Client: My target is a bacterial polymerase nucleotidyl transferase domain-containing protein, possibly just one domain of it: MNKNEVMQLLNSLSPDYARFGVKSIGLFGSMARDEARIDSDIDILVEFKDTPTFDSYMNLKFYLEDLLGRNVDLVEKETLHPSLCSNVESELIEIAALPTVFRRHIGK

My starting nanobody, numbered sequentially along the chain, is: EVQLVESGGGLVQTGDSLRLSCAASGSDITNASLAWFRQAPGKQRELVARVLSRGQLIYADFAKVRFTISRDTAKQTVYLQMSSLRPEDTAVYYCAVFRGPDYYWGQGTQVTVSS

Co-folded model of the target and the binder:
Amino acid sequence: MNKNEVMQLLNSLSPDYARFGVKSIGLFGSMARDEARIDSDIDILVEFKDTPTFDSYMNLKFYLEDLLGRNVDLVEKETLHPSLCSNVESELIEIAALPTVFRRHIGK
Amino acid sequence: EVQLVESGGGLVQTGDSLRLSCAASGSDITNASLAWFRQAPGKQRELVARVLSRGQLIYADFAKVRFTISRDTAKQTVYLQMSSLRPEDTAVYYCAVFRGPDYYWGQGTQVTVSS
Repeated sequence: MNKNEVMQLLNSLSPDYARFGVKSIGLFGSMARDEARIDSDIDILVEFKDTPTFDSYMNLKFYLEDLLGRNVDLVEKETLHPSLCSNVESELIEIAALPTVFRRHIGK
Repeated sequence: EVQLVESGGGLVQTGDSLRLSCAASGSDITNASLAWFRQAPGKQRELVARVLSRGQLIYADFAKVRFTISRDTAKQTVYLQMSSLRPEDTAVYYCAVFRGPDYYWGQGTQVTVSS
């Protein structure tokens, strides 16, 4: 599975992200750089509208893992160590059509 | 809805093997994604092993060699076979079922590994 295939699958979920409380979501890491091995984890950066519960975090993680058929390292933007922020941002490929991105107030 | 009951925990010695069971009722888990988690005292709950709805297996690094997740759809039961147990494996072990978008937990079973 390559970067383009991962992005196609992630985009197919655009209507569903709002019910998980997702504000923004994107691909980073070795998959985003086209350096992934066949068994690599998929690194996903997520920003939630509100602080997630353990259940809401795990629901999204499990949903993505079932879609992608692989382990997902789901990283919350708010918990990302500041020393890693620029590296992650430089390779981040965001889902461009998230409804919550276009209507930041509607997520209330 | 789905109810999960873990069993098979207990007090064991370092090096022992133990098999945990998780019986599911209230819904069919044949195509569900299944997982085992554990929580040691004072720590966050962490993934041990997961079987995805299509059958792919995911293991935490500490579990890859020593633990095996499996399911028996006829019995509606998921298993965790643990071998070469160590004191750091002491935790409450939780079974979980993901039936999107919902996620269901059991109450947990205590595993205690003495030196």

How does it sit?

Consultant: The predictions don't settle on any one placement. All structures and binding effects here are computed, and would take experiments to confirm. Each round is compared with the template, the best design so far.

Client: True or false: with Ile58Leu in CDR2, the binder no longer binds as well as the template.

Consultant: Ile58 has no known partners in the unsettled template. False; predicted binding is about the same. Leu58 rests against the target's Arg70 and Asn71, without enough benefit to keep it.

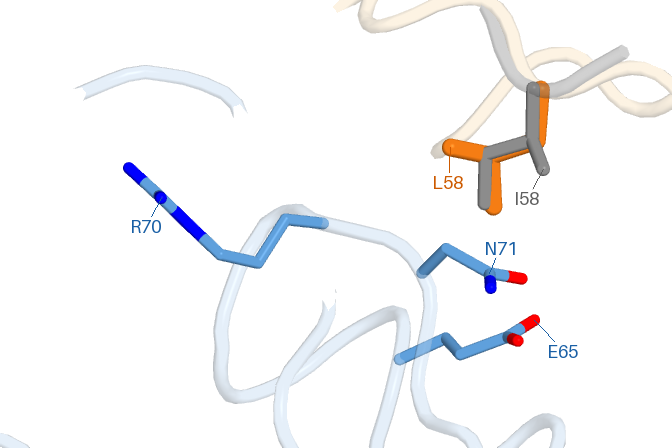
Ile58Leu near the target's Glu65, Arg70 and Asn71, with the old side chain gray, the new one orange and target residues blue. Here and below, any dashes link polar atoms that lie close in one sampled model; some don't hold up in repeat predictions, and the text doesn't count them.

Client: What happens to affinity with Ser53Pro + Tyr103Gly, in CDR2 and CDR3?

Consultant: Neither original residue has a defined contact. Predicted affinity holds steady. The pose stays uncertain, and the two effects can't be separated.

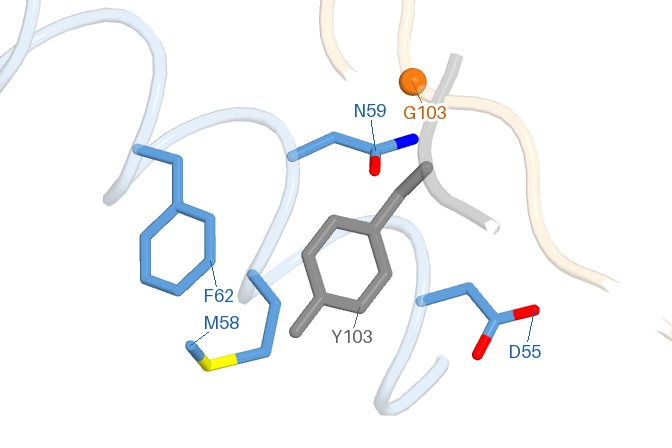
Tyr103Gly near the target's Asp55, Met58, Asn59 and Phe62.

Client: I'm deciding whether to order Ser33Thr, in CDR1. Better or worse?

Consultant: Ser33's partners are unknown. Worse; modelled binding drops. Threonine adds a methyl and keeps the hydroxyl, but no dependable pose shows why that hurts.

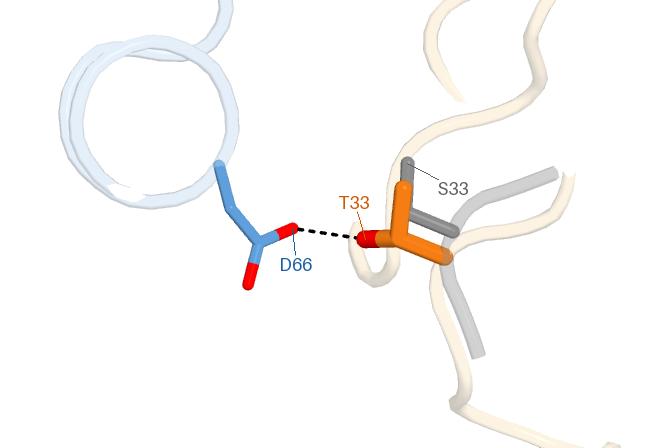
Ser33Thr near the target's Asp66.

Client: I'm planning Tyr103Trp. What happens to binding?

Consultant: Tyr103 has no established contact. Binding is expected to stay put. The larger ring leaves the placement just as unclear.

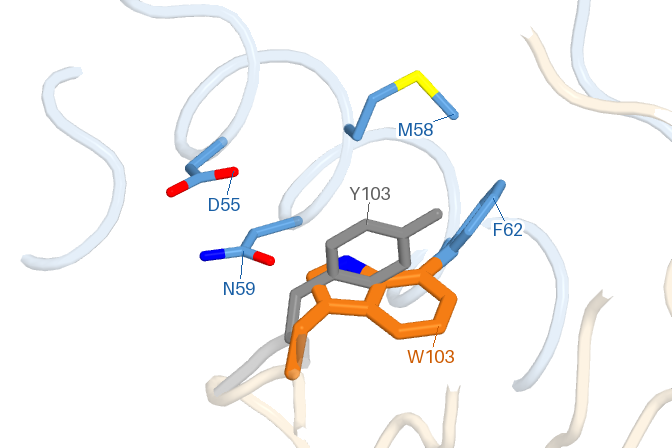
Tyr103Trp near the target's Asp55, Met58, Asn59 and Phe62.

Client: True or false: Ser53Tyr weakens binding.

Consultant: What Ser53 touches is unresolved. True, it is predicted to bind less well. A bulky ring may be hard to fit here, though no reliable structure shows that.

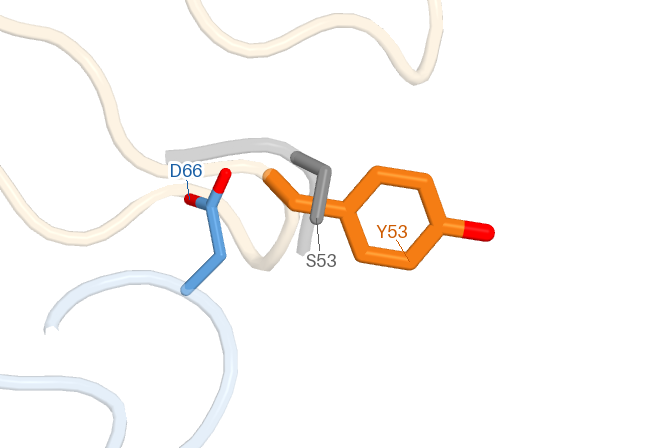
Ser53Tyr near the target's Asp66.

Client: What does Leu52Phe, in CDR2, do to affinity?

Consultant: Leu52 has no assignable partner. Computed affinity falls. Both side chains are hydrophobic, so shape may matter, but the pose remains doubtful.

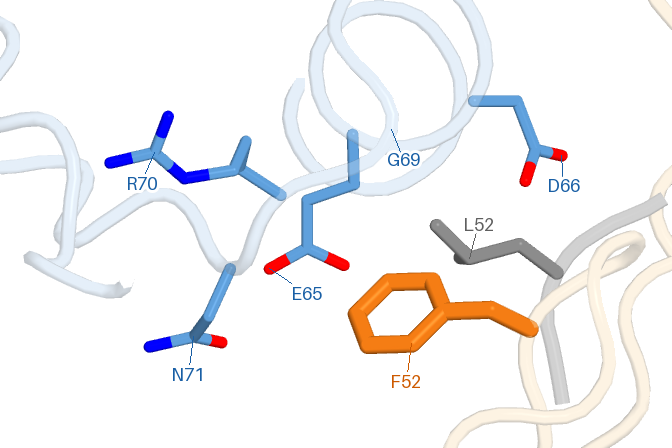
Leu52Phe near the target's Glu65, Asp66, Gly69, Arg70 and Asn71.

Client: Would Arg50Val, also in CDR2, be a better or worse order?

Consultant: Arg50's contacts are undetermined. Worse; predicted binding drops. Valine gives up both reach and positive charge, though I can't identify a lost interaction.

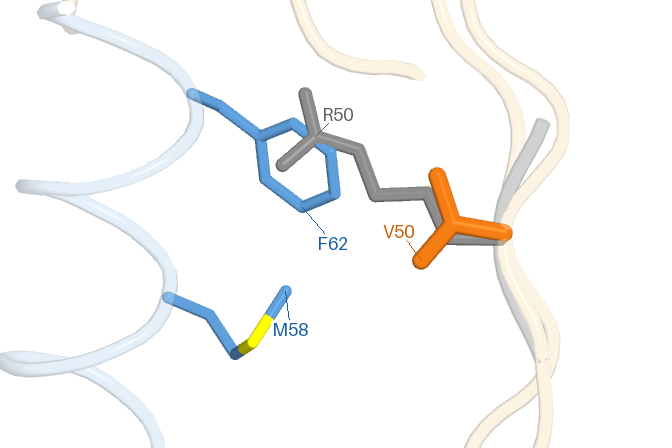
Arg50Val near the target's Met58 and Phe62, with the old binder laid onto the new pose.

Client: Suppose I introduce Ser33Glu + Pro101His, in CDR1 and CDR3. What happens?

Consultant: Neither old residue is reliably placed. Modelled binding decreases. The pair adds a negative charge and frees up the CDR3 backbone; with no settled pose, either could be responsible.

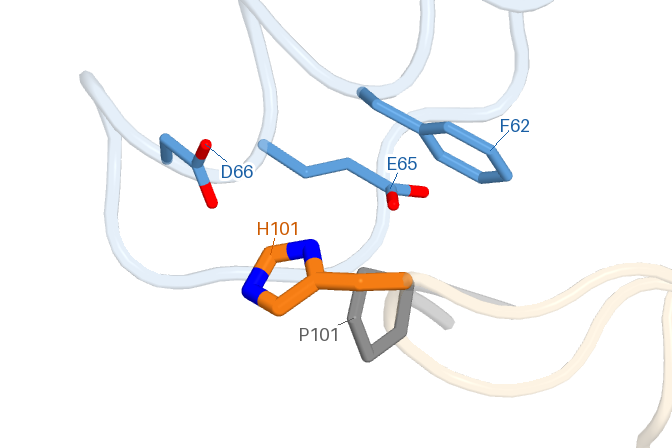
Pro101His near the target's Phe62, Glu65 and Asp66, with the old binder laid onto the new pose.

Client: True or false: Ser33Asn + Asp102His binds less well than the template.

Consultant: Ser33 and CDR3's Asp102 both lack known partners. True, according to the prediction. No clear placement emerges, so I can't apportion the loss.

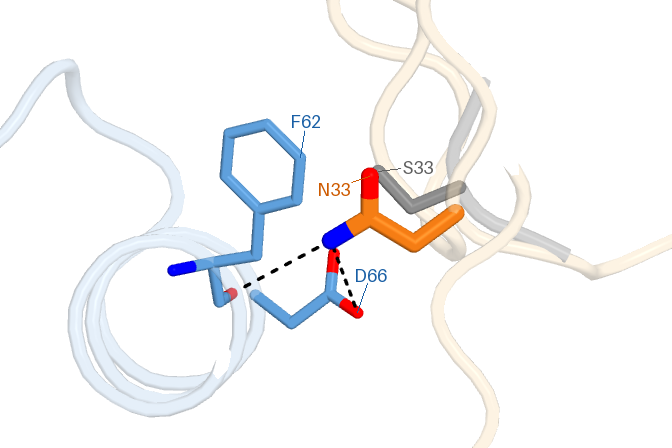
Ser33Asn near the target's Phe62 and Asp66.

Client: What happens to affinity with Arg50Ile?

Consultant: Arg50 still can't be placed against the target. Predicted affinity falls, again without a trustworthy pose. Together with valine, this suggests a branched hydrophobic residue can't stand in for arginine.

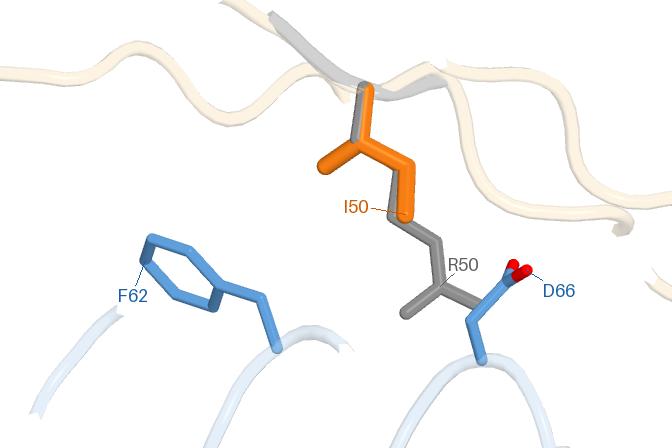
Arg50Ile near the target's Phe62 and Asp66, with the old binder laid onto the new pose.

Client: I'm weighing an order of Tyr103Ser. Better or worse?

Consultant: Tyr103's contacts remain undefined. Better; predicted binding improves, and this becomes the template. The binder now has a settled pose, with Ser103 hydrogen bonding to the target's Asn59. A small polar side chain may suit this spot: tryptophan brings no gain, nor does glycine when paired with Ser53Pro.

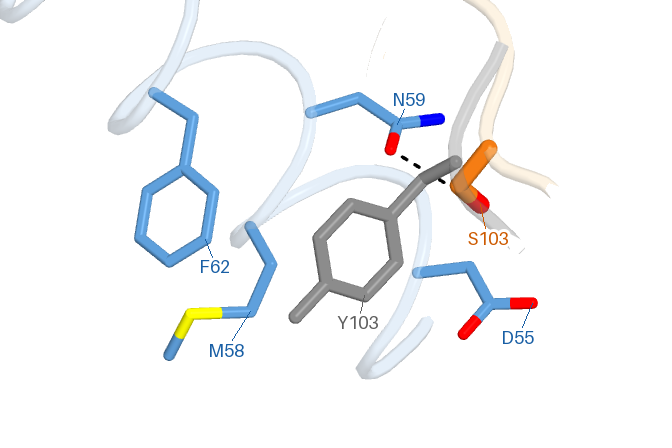
Tyr103Ser near the target's Asp55, Met58, Asn59 and Phe62.

Client: I'm planning Arg50Asp on that template. What happens to binding?

Consultant: Arg50 lies against the target's Phe62 and forms salt bridges with its Glu65 and Asp66. Binding is predicted to decrease. Asp50 still touches Phe62, but puts a negative charge beside Glu65, which the binder's Ile58 now contacts. Losing the attraction to this acidic patch probably explains the drop, and would fit valine and isoleucine too.

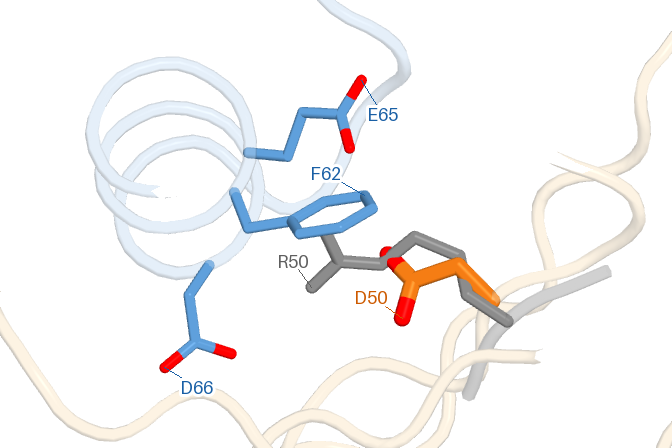
Arg50Asp near the target's Phe62, Glu65 and Asp66.

Client: True or false: Arg54Asn + Ile58Leu, both in CDR2, weakens binding.

Consultant: The binder's Arg54 makes no lasting contact, while Ile58 rests on the target's Asn71. False; it is predicted to bind better, and both replacements join the template. Asn54 only grazes the target's Gly69, Leu58 still meets Asn71, and the binder's Leu52 loses its contact with Glu65. These contacts don't explain the gain. Ile58Leu alone was neutral, but on an earlier template, so neither replacement can take the credit.

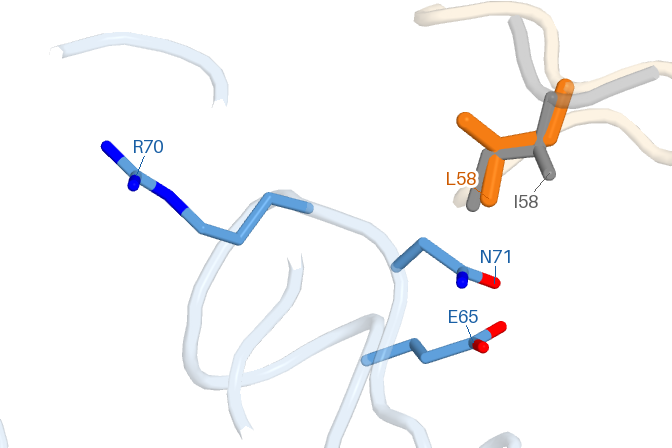
Ile58Leu near the target's Glu65, Arg70 and Asn71.

Client: What happens to affinity when Gly100Asp goes into CDR3?

Consultant: Gly100 just brushes the target's Phe20, Asn59 and Tyr63. Computed affinity falls. Asp100 forms a salt bridge with the target's Arg19 and leans on Tyr63, and the binder's Arg50, Leu52 and Phe98 gain contacts. However, its Phe37, Phe98 and Pro101 lose their packing against the target's Phe54, Met58 and Arg19, respectively. That lost packing may outweigh the new charge pair.

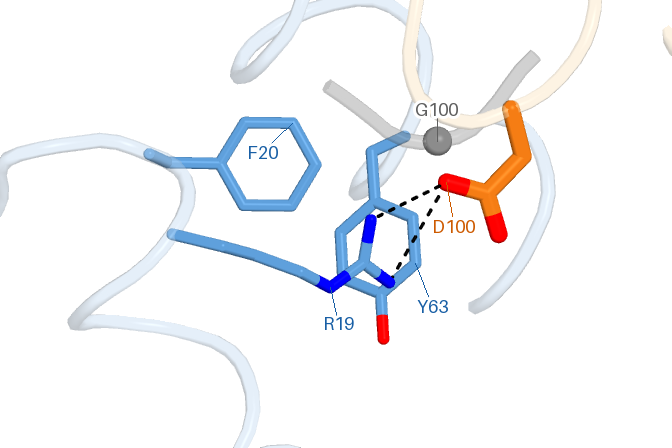
Gly100Asp near the target's Arg19, Phe20 and Tyr63.

Client: Should I order Ser33Val? Is it better or worse?

Consultant: Ser33 hydrogen bonds to the target's Asp66. Much better; predicted binding improves greatly, making this the template. Val33 packs against the target's Phe62 and Asp66. The binder's Leu52 regains Glu65, while Arg50 gives up its Asp66 salt bridge, hydrogen bonds to Asn71 and approaches the like-charged Lys61. Ser53 and Pro101 lose some packing on the target.

A fully nonpolar side chain probably suits the Phe62 ring. That would fit the predicted loss with threonine, similar in shape but polar, and with the glutamate and asparagine pairs, though all of those use the starting template.

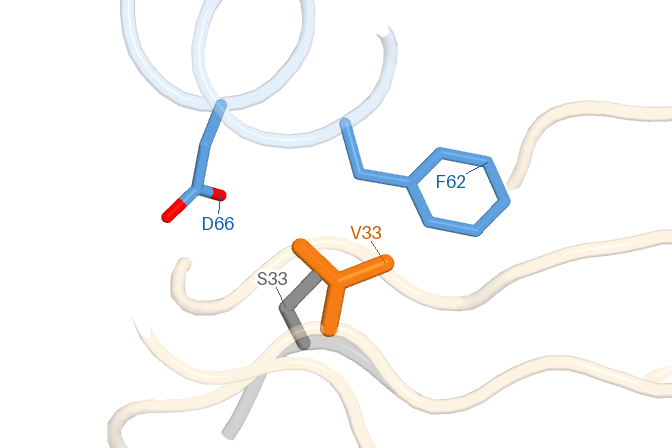
Ser33Val near the target's Phe62 and Asp66.

Client: I'm planning Phe98Arg, in CDR3. What happens to binding?

Consultant: Phe98 nestles against the target's Met58, Asn59 and Phe62. Predicted binding decreases sharply, and the binder no longer has a dependable pose. Putting a charge in place of the ring probably disrupts a largely hydrophobic cluster.

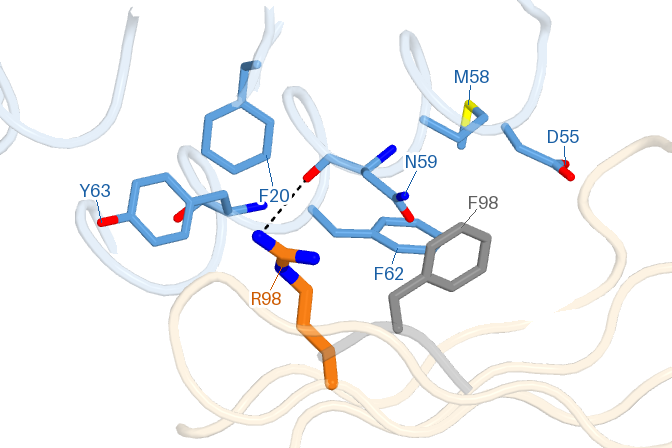
Phe98Arg near the target's Phe20, Asp55, Met58, Asn59, Phe62 and Tyr63.

Client: Which design is best overall?

Consultant: The one with Ser33Val + Arg54Asn + Ile58Leu + Tyr103Ser, which has a confidently modelled interface and is predicted to bind far better than the start: EVQLVESGGGLVQTGDSLRLSCAASGSDITNAVLAWFRQAPGKQRELVARVLSNGQLLYADFAKVRFTISRDTAKQTVYLQMSSLRPEDTAVYYCAVFRGPDSYWGQGTQVTVSS

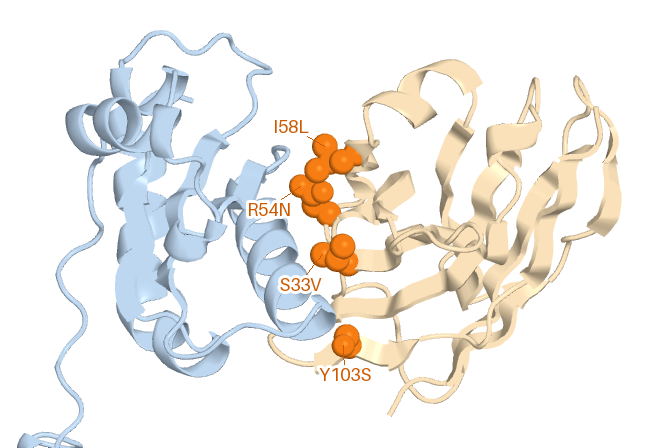
The final complex, target pale blue and binder pale orange, with side chains that differ from the start as orange spheres.

Client: So what does this target want from a binder?

Consultant: The predictions favor nonpolar cover for the target's helical Phe54, Met58 and Phe62. The binder's Val33, Ala35, Phe37, Leu47 and Phe98 gather around Phe62, while framework residues Phe37, Arg45 and Trp105 cover Phe54.

At the edges, they favor matched polar groups. The binder's Arg50 pairs with the target's Glu65 and hydrogen bonds to Asn71, with Leu52 and Leu58 also resting on Glu65. Hydrogen bonds link the binder's Ser53 to Asp66, Gln56 to the Gly69 backbone, and the Pro101 backbone to Asn59. In this final model, Ser103 joins Trp105 in bonding to the target's Asp55.

On the binder, they favor keeping position 33 small and nonpolar, 50 positive, 98 aromatic and 103 small and polar. They weigh against aromatic rings at 52 or 53, aspartate at 100, and above all arginine in place of Phe98.